Side-chain swaps in a minibinder against a phage head-tail adapter protein

The target is the phage head-tail adapter protein from [Ruminococcus] lactaris.

Target sequence: MSINRDMKECRLIKEVFTRTTSGVQRRDRKVSGTIQAAIYKKNESKMYGSEVYLQATHTGVTRSRNIKAGDQLESDGVIYLIEDCNPDSRLTNLILKVIENG

Starting binder sequence: ERIIVDIDDDDGTITIRFEGRGLTITLRREDEPGMREPFDRLFRRLPGRKGAPLDELLADLDEDDRDQLEFVVNEAKLLARRLQ

The predicted pose of the binder on its target:
Amino acid sequence: MSINRDMKECRLIKEVFTRTTSGVQRRDRKVSGTIQAAIYKKNESKMYGSEVYLQATHTGVTRSRNIKAGDQLESDGVIYLIEDCNPDSRLTNLILKVIENG
Amino acid sequence: ERIIVDIDDDDGTITIRFEGRGLTITLRREDEPGMREPFDRLFRRLPGRKGAPLDELLADLDEDDRDQLEFVVNEAKLLARRLQ
């Protein structure tokens, strides 16, 4: 198994703001494009004192720099919330939580 | 910031030391099912390497193995950021 072999195309979902004809601003989620990411299930084996790590269900990795905490990924009918990432690295690690299975 | 890595294939661990902060993160192969293959590859390629700067270890690896080490080190960086 190699993270490079495990990379799959995932739909990137970003929050966007739209205006109604009356001028009211809404927040919507919209597919912004795709990225290549490998996604792995986590065991609940160790606490590090961060609530984010206690709630995470998966670890991800991508070369994309067009992501931030709060974005979502869709892969194989599953939607993951990106709870944290390190976008200042060439290889970006993702802390993921499943929020929708279909 | 200087990062020192210990590869302990006997103990099944990789330890990441952030010298500027005096912070040490130890990752265990058995606790990270998504990283078991990266651990096993690094144990084969860098057995018993302790006290080595990250840059030296990266220089000793081919491109694919560098990605495996970066994946492991980046996990430690995320954990270190959340602990600080």

All structures and outcomes described here are computational predictions of the binding interface, not measurements.

Trial 1. Asp67Leu reads as a predicted loss for binding. In helix 3 of the binder, Asp67 hydrogen-bonds to target Asn4 and forms a salt bridge with target Arg63. Leucine can do neither, which may be why the variant cannot be placed reliably on the target. The starting sequence remains the working design.

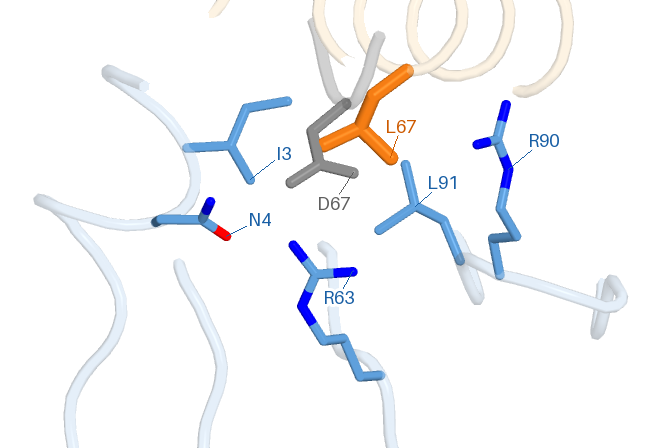
Asp67Leu, with the old side chain in gray, the new one in orange, and target residues including Asn4, Arg63 and Arg90 in blue. Here and below, any dashes link polar atoms that lie close in one sampled model; a bond that most other predictions lack is treated as absent in the text.

Trial 2. Under Asp64Lys, predicted affinity for the target goes down. Asp64, also in helix 3, hydrogen-bonds to target Asn4, whereas the lysine variant has no dependable bound arrangement. A long, positive donor is probably a poor substitute for a short, negative acceptor, and the aspartate stays.

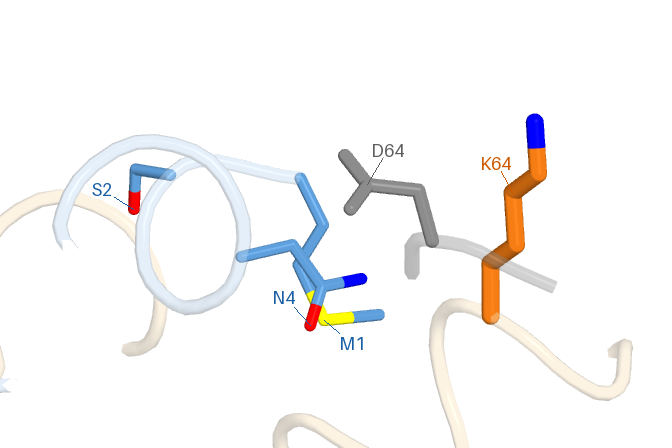
Asp64Lys beside target Met1, Ser2 and Asn4.

Trial 3. For the Phe71Leu variant, computed affinity falls relative to the working design. From helix 3, Phe71 rests against target Ile3, Tyr40, Thr59, Val61 and Asn93, and its backbone hydrogen-bonds to Asn93. With leucine the binder's placement becomes uncertain, suggesting that a smaller hydrophobic group cannot cover this broad patch. The swap is discarded.

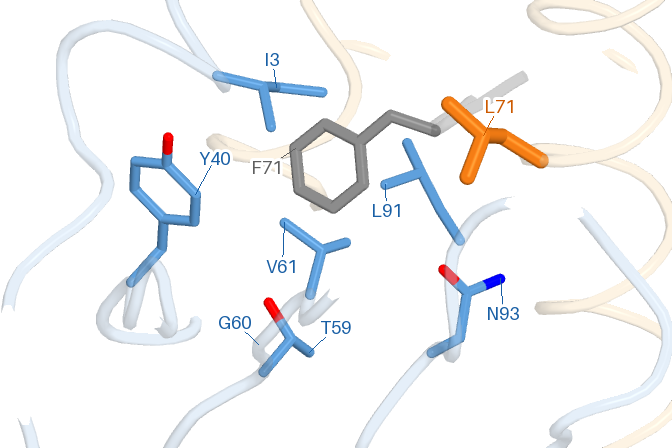
Phe71Leu among target Ile3, Tyr40, Thr59, Val61 and Asn93.

Trial 4. Against the working design, Leu78His is expected to lose on binding. Leu78, further along helix 3, nestles against target Cys85, Asn86, Asn93 and Ile95. Histidine yields no trustworthy complex, perhaps because a flat, polar ring fits poorly beside the nonpolar Cys85 and Ile95. Leucine is retained.

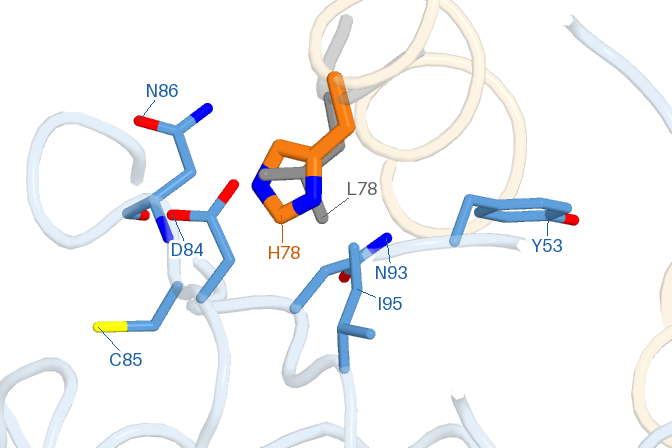
Leu78His with target Cys85, Asn86, Asn93 and Ile95.

Trial 5. Asn74Ser amounts to a modelled loss for binding. Asn74, in helix 3, hydrogen-bonds to target Ser89 and the backbone of Leu91, and lies against Asn93. Serine may be too short to reach these partners, but the variant's position is too uncertain to confirm this. It is not carried forward.

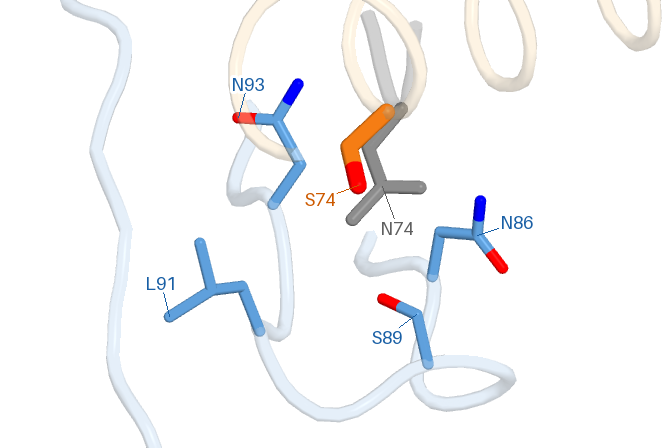
Asn74Ser near target Ser89, Leu91 and Asn93.

Trial 6. Under Leu83Val, predicted affinity holds roughly steady. Leu83, at the end of helix 3, only grazes target Tyr48, and valine makes no lasting contact. There seems to be little to lose at this edge of the interface, and the working design is unchanged.

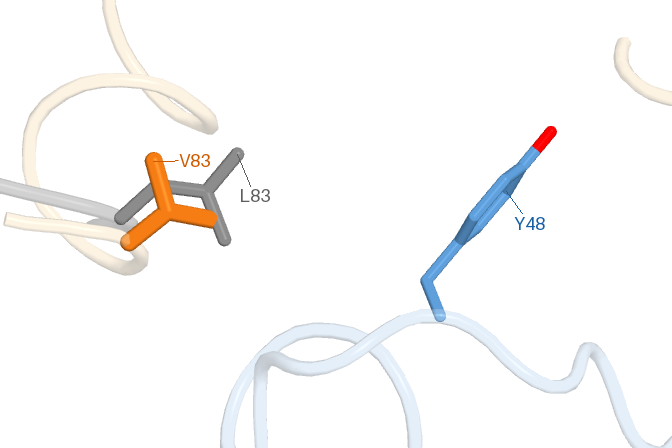
Leu83Val and target Tyr48.

Trial 7. For the Asn74Gly variant, computed affinity rises. Glycine gives up the hydrogen bonds to target Ser89 and Leu91 and keeps only a glancing contact with Asn93. Elsewhere, binder Asp67 now meets target Ile3 and binder Gln68 meets target Ser2, while binder Phe71 no longer leans on Asn93. Removing the side chain may let helix 3 settle more favorably, although the serine result shows that merely shortening it is not enough. Gly74 enters the working design.

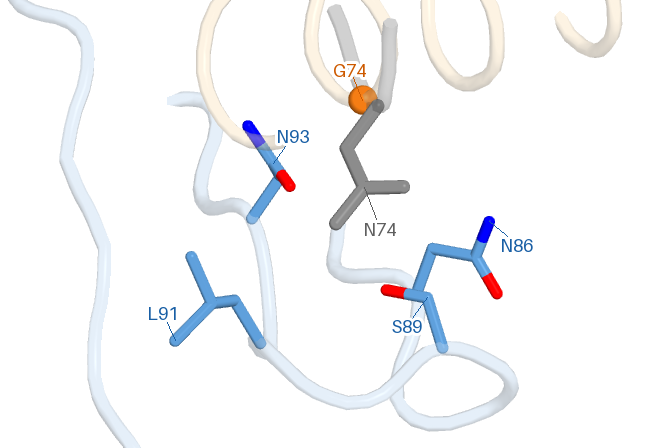
Asn74Gly with target Asn86, Ser89, Leu91 and Asn93.

Trial 8. Against the working design, Glu32Tyr is predicted to win on binding by a wide margin. In this binder loop, glutamate forms a salt bridge with target Lys42. Tyrosine instead lies against both Lys42 and Thr59, and binder Glu75 gains a hydrogen bond to Thr59. An aromatic ring can cover the hydrocarbon stem of a lysine, and the old charge pair may be expendable because Glu75 also pairs with Lys42. The swap is kept.

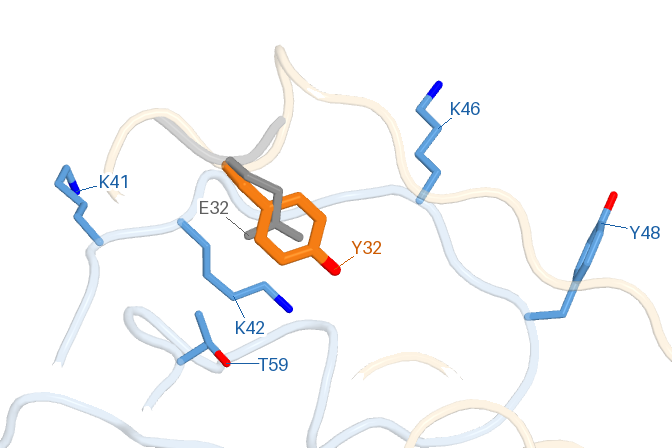
Glu32Tyr beside target Lys41, Lys42 and Thr59.

Trial 9. Pro38Ile comes out as a predicted gain for binding. Pro38, in helix 1, has no persistent contact with the target, whereas isoleucine reaches target Tyr40. The added nonpolar contact with the ring is the likely cause, though relieving proline's backbone constraint could also contribute. Ile38 joins Tyr32 and Gly74 in the working design.

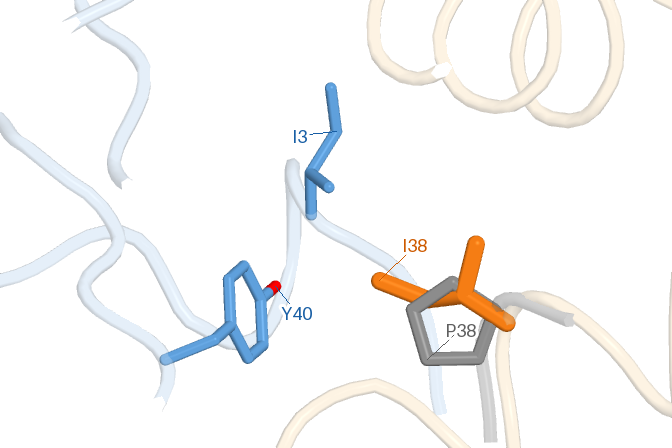
Pro38Ile with target Ile3 and Tyr40.

Trial 10. Under Leu78Tyr, modelled affinity goes down. Tyrosine keeps leucine's contact with target Ile95 but exchanges Cys85, Asn86 and Asn93 for Tyr53 and Asp84. Binder Lys77 gains a salt bridge with target Asp88, while binder Arg81 loses its hydrogen bond to the backbone of target Cys85. As with histidine, a polar ring appears to suit this site less well than a compact aliphatic group, so Leu78 stays.

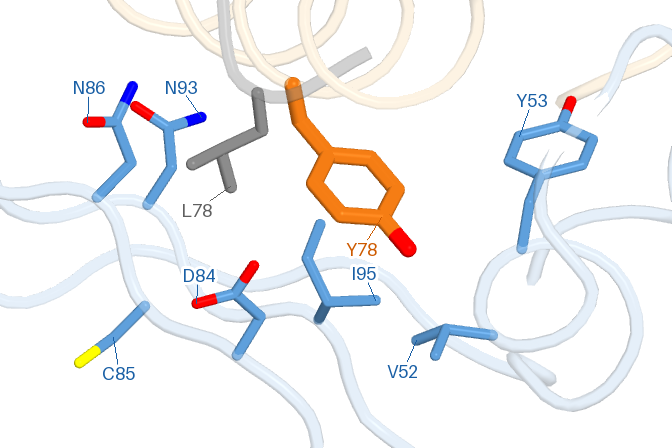
Leu78Tyr among target Tyr53, Asp84, Cys85, Asn86 and Ile95.

Trial 11. For the Arg81Pro variant, predicted affinity stays about level. Arg81, late in helix 3, makes a salt bridge with target Asp84 and a hydrogen bond to the Cys85 backbone, and proline replaces neither. The contacts do not explain this tolerance, although binder Arg82 also pairs with Asp84, and proline tends to disrupt less near a helix end than in its middle. The working design keeps arginine.

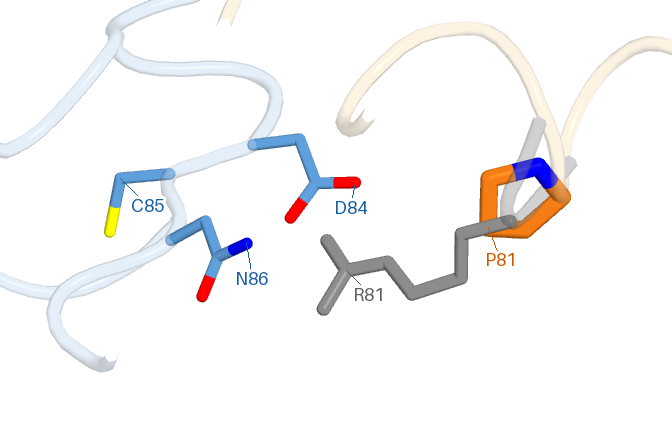
Arg81Pro near target Asp84, Cys85 and Asn86.

Trial 12. Against the working design, the reversion Gly74Asn is expected to lose on binding. Asparagine recovers its hydrogen bond to the backbone of target Leu91 and its fuller contact with Asn93, and binder Asp67 also comes against Leu91. These added contacts do not account for the decline, but the result agrees with trial 7 and suggests that the helix sits best without a side chain here. Gly74 remains.

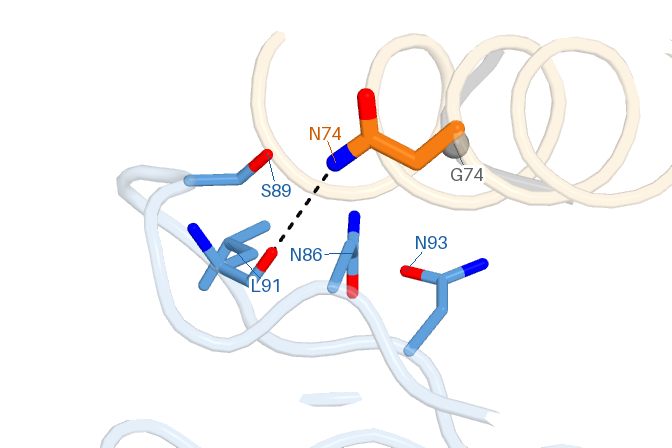
Gly74Asn beside target Ser89, Leu91 and Asn93.

Trial 13. Phe71Thr registers as a computed loss for binding. In the working design, the phenyl ring spans target Ile3, Tyr40, Gly60 and Val61. Threonine reaches only Val61, though the backbone hydrogen bond to target Asn93 survives. Binder Asp64, Asp67 and Leu78 pick up contacts with target Ser2, Leu91 and Leu94, respectively, but the hydrogen bonds from Asp64 to Ser2 and from binder Gln68 to the Ile3 backbone disappear. Together with the leucine result, this points to a need for a large aromatic surface, and Phe71 is retained.

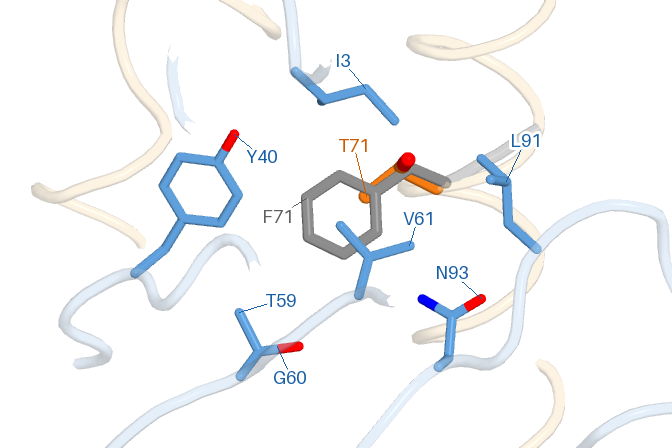
Phe71Thr among target Ile3, Tyr40, Gly60 and Val61.

Trial 14. Under Lys77Arg, expected affinity holds about steady. Neither side chain engages the target consistently from this helix 3 position, so exchanging one positive residue for another presumably leaves the interface much as it is. The swap is not adopted.

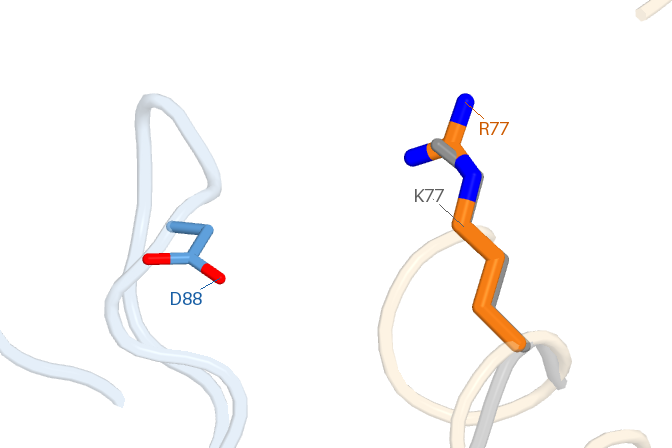
Lys77Arg and target Asp88.

Trial 15. For the Gln68Asn variant, modelled affinity stays roughly level. From helix 3, both amides hydrogen-bond to the backbone of target Met1 and Ile3 and touch Ser2. The shorter asparagine no longer rests against Ile3, and binder Asp64 trades its hydrogen bond to Ser2 for simple contact. Preserving the bonds to the target backbone seems sufficient, and Gln68 stays.

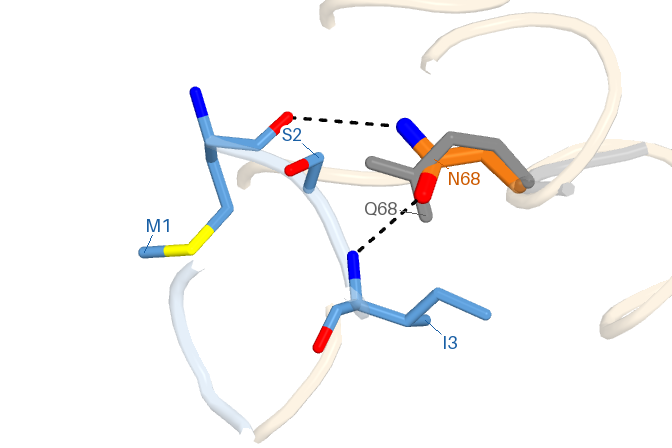
Gln68Asn with target Met1, Ser2 and Ile3.

Trial 16. Against the working design, Gly34Thr is predicted to tie, more or less, on binding. This loop glycine forms a hydrogen bond between its own backbone and that of target Lys41. Threonine still bonds to the Lys41 backbone and also lies against that residue, but the extra contact apparently adds little. Glycine is kept.

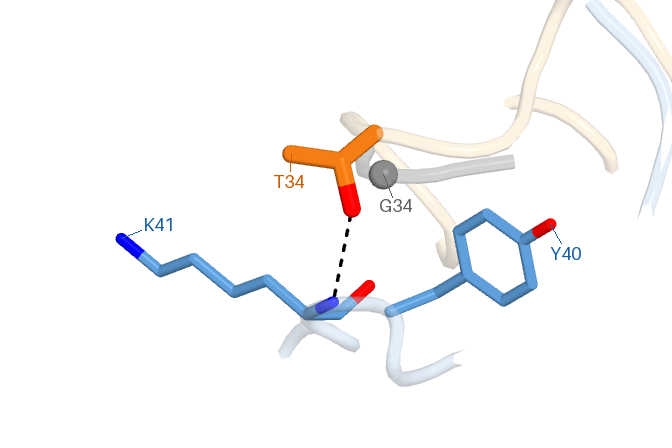
Gly34Thr beside target Tyr40 and Lys41.

Trial 17. Pro33Leu makes little difference to predicted binding. Proline and leucine in this loop both lie along target Lys41, Lys42 and Asn43, and the leucine variant adds a hydrogen bond between its backbone and that of Lys41. Covering the same stretch may matter more than the added bond, and the swap is set aside.

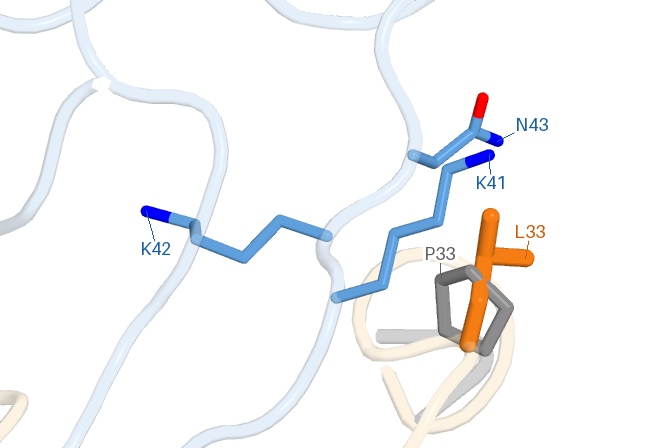
Pro33Leu along target Lys41, Lys42 and Asn43.

The best design overall is the working design reached in trial 9, which carries Glu32Tyr, Pro38Ile and Asn74Gly. It is predicted to bind far better than the starting sequence, and its interface is modelled with confidence.

Final binder sequence: ERIIVDIDDDDGTITIRFEGRGLTITLRREDYPGMREIFDRLFRRLPGRKGAPLDELLADLDEDDRDQLEFVVGEAKLLARRLQ

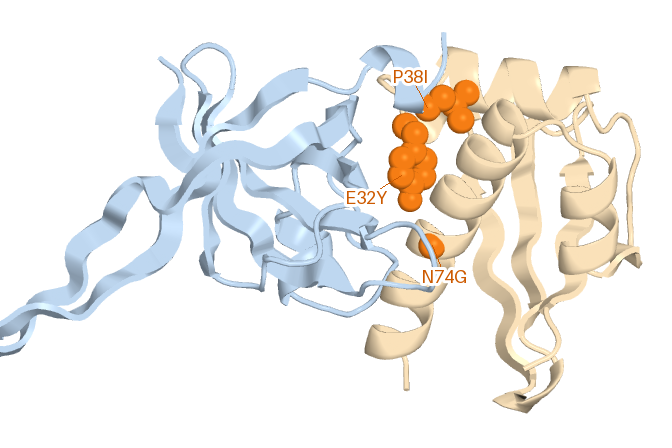
The whole final complex, with the target in pale blue, the binder in pale orange, and side chains that differ from the start as orange spheres.

The predictions favor a binder that anchors helix 3 through two hydrophobic residues: a large aromatic at position 71, over target Ile3, Tyr40, Gly60 and Val61, and leucine at 78, against target Cys85, Asn86, Asn93 and Ile95. Between them, glycine at 74 is preferred to serine or asparagine. Aspartates at 64 and 67 suit target Asn4, with Asp67 also pairing with target Arg63 and Arg90, while either amide side chain at 68 serves the target's N-terminal backbone. Outside this helix, the predictions favor tyrosine at 32, against target Lys42 and Thr59, and isoleucine at 38, against target Tyr40.

Binder positions 33, 34, 77, 81 and 83 tolerate the single swap tried at each, without clear benefit. The predictions argue against smaller side chains at 71, polar rings at 78, restoring a side chain at 74, a positive charge at 64 and a nonpolar residue at 67.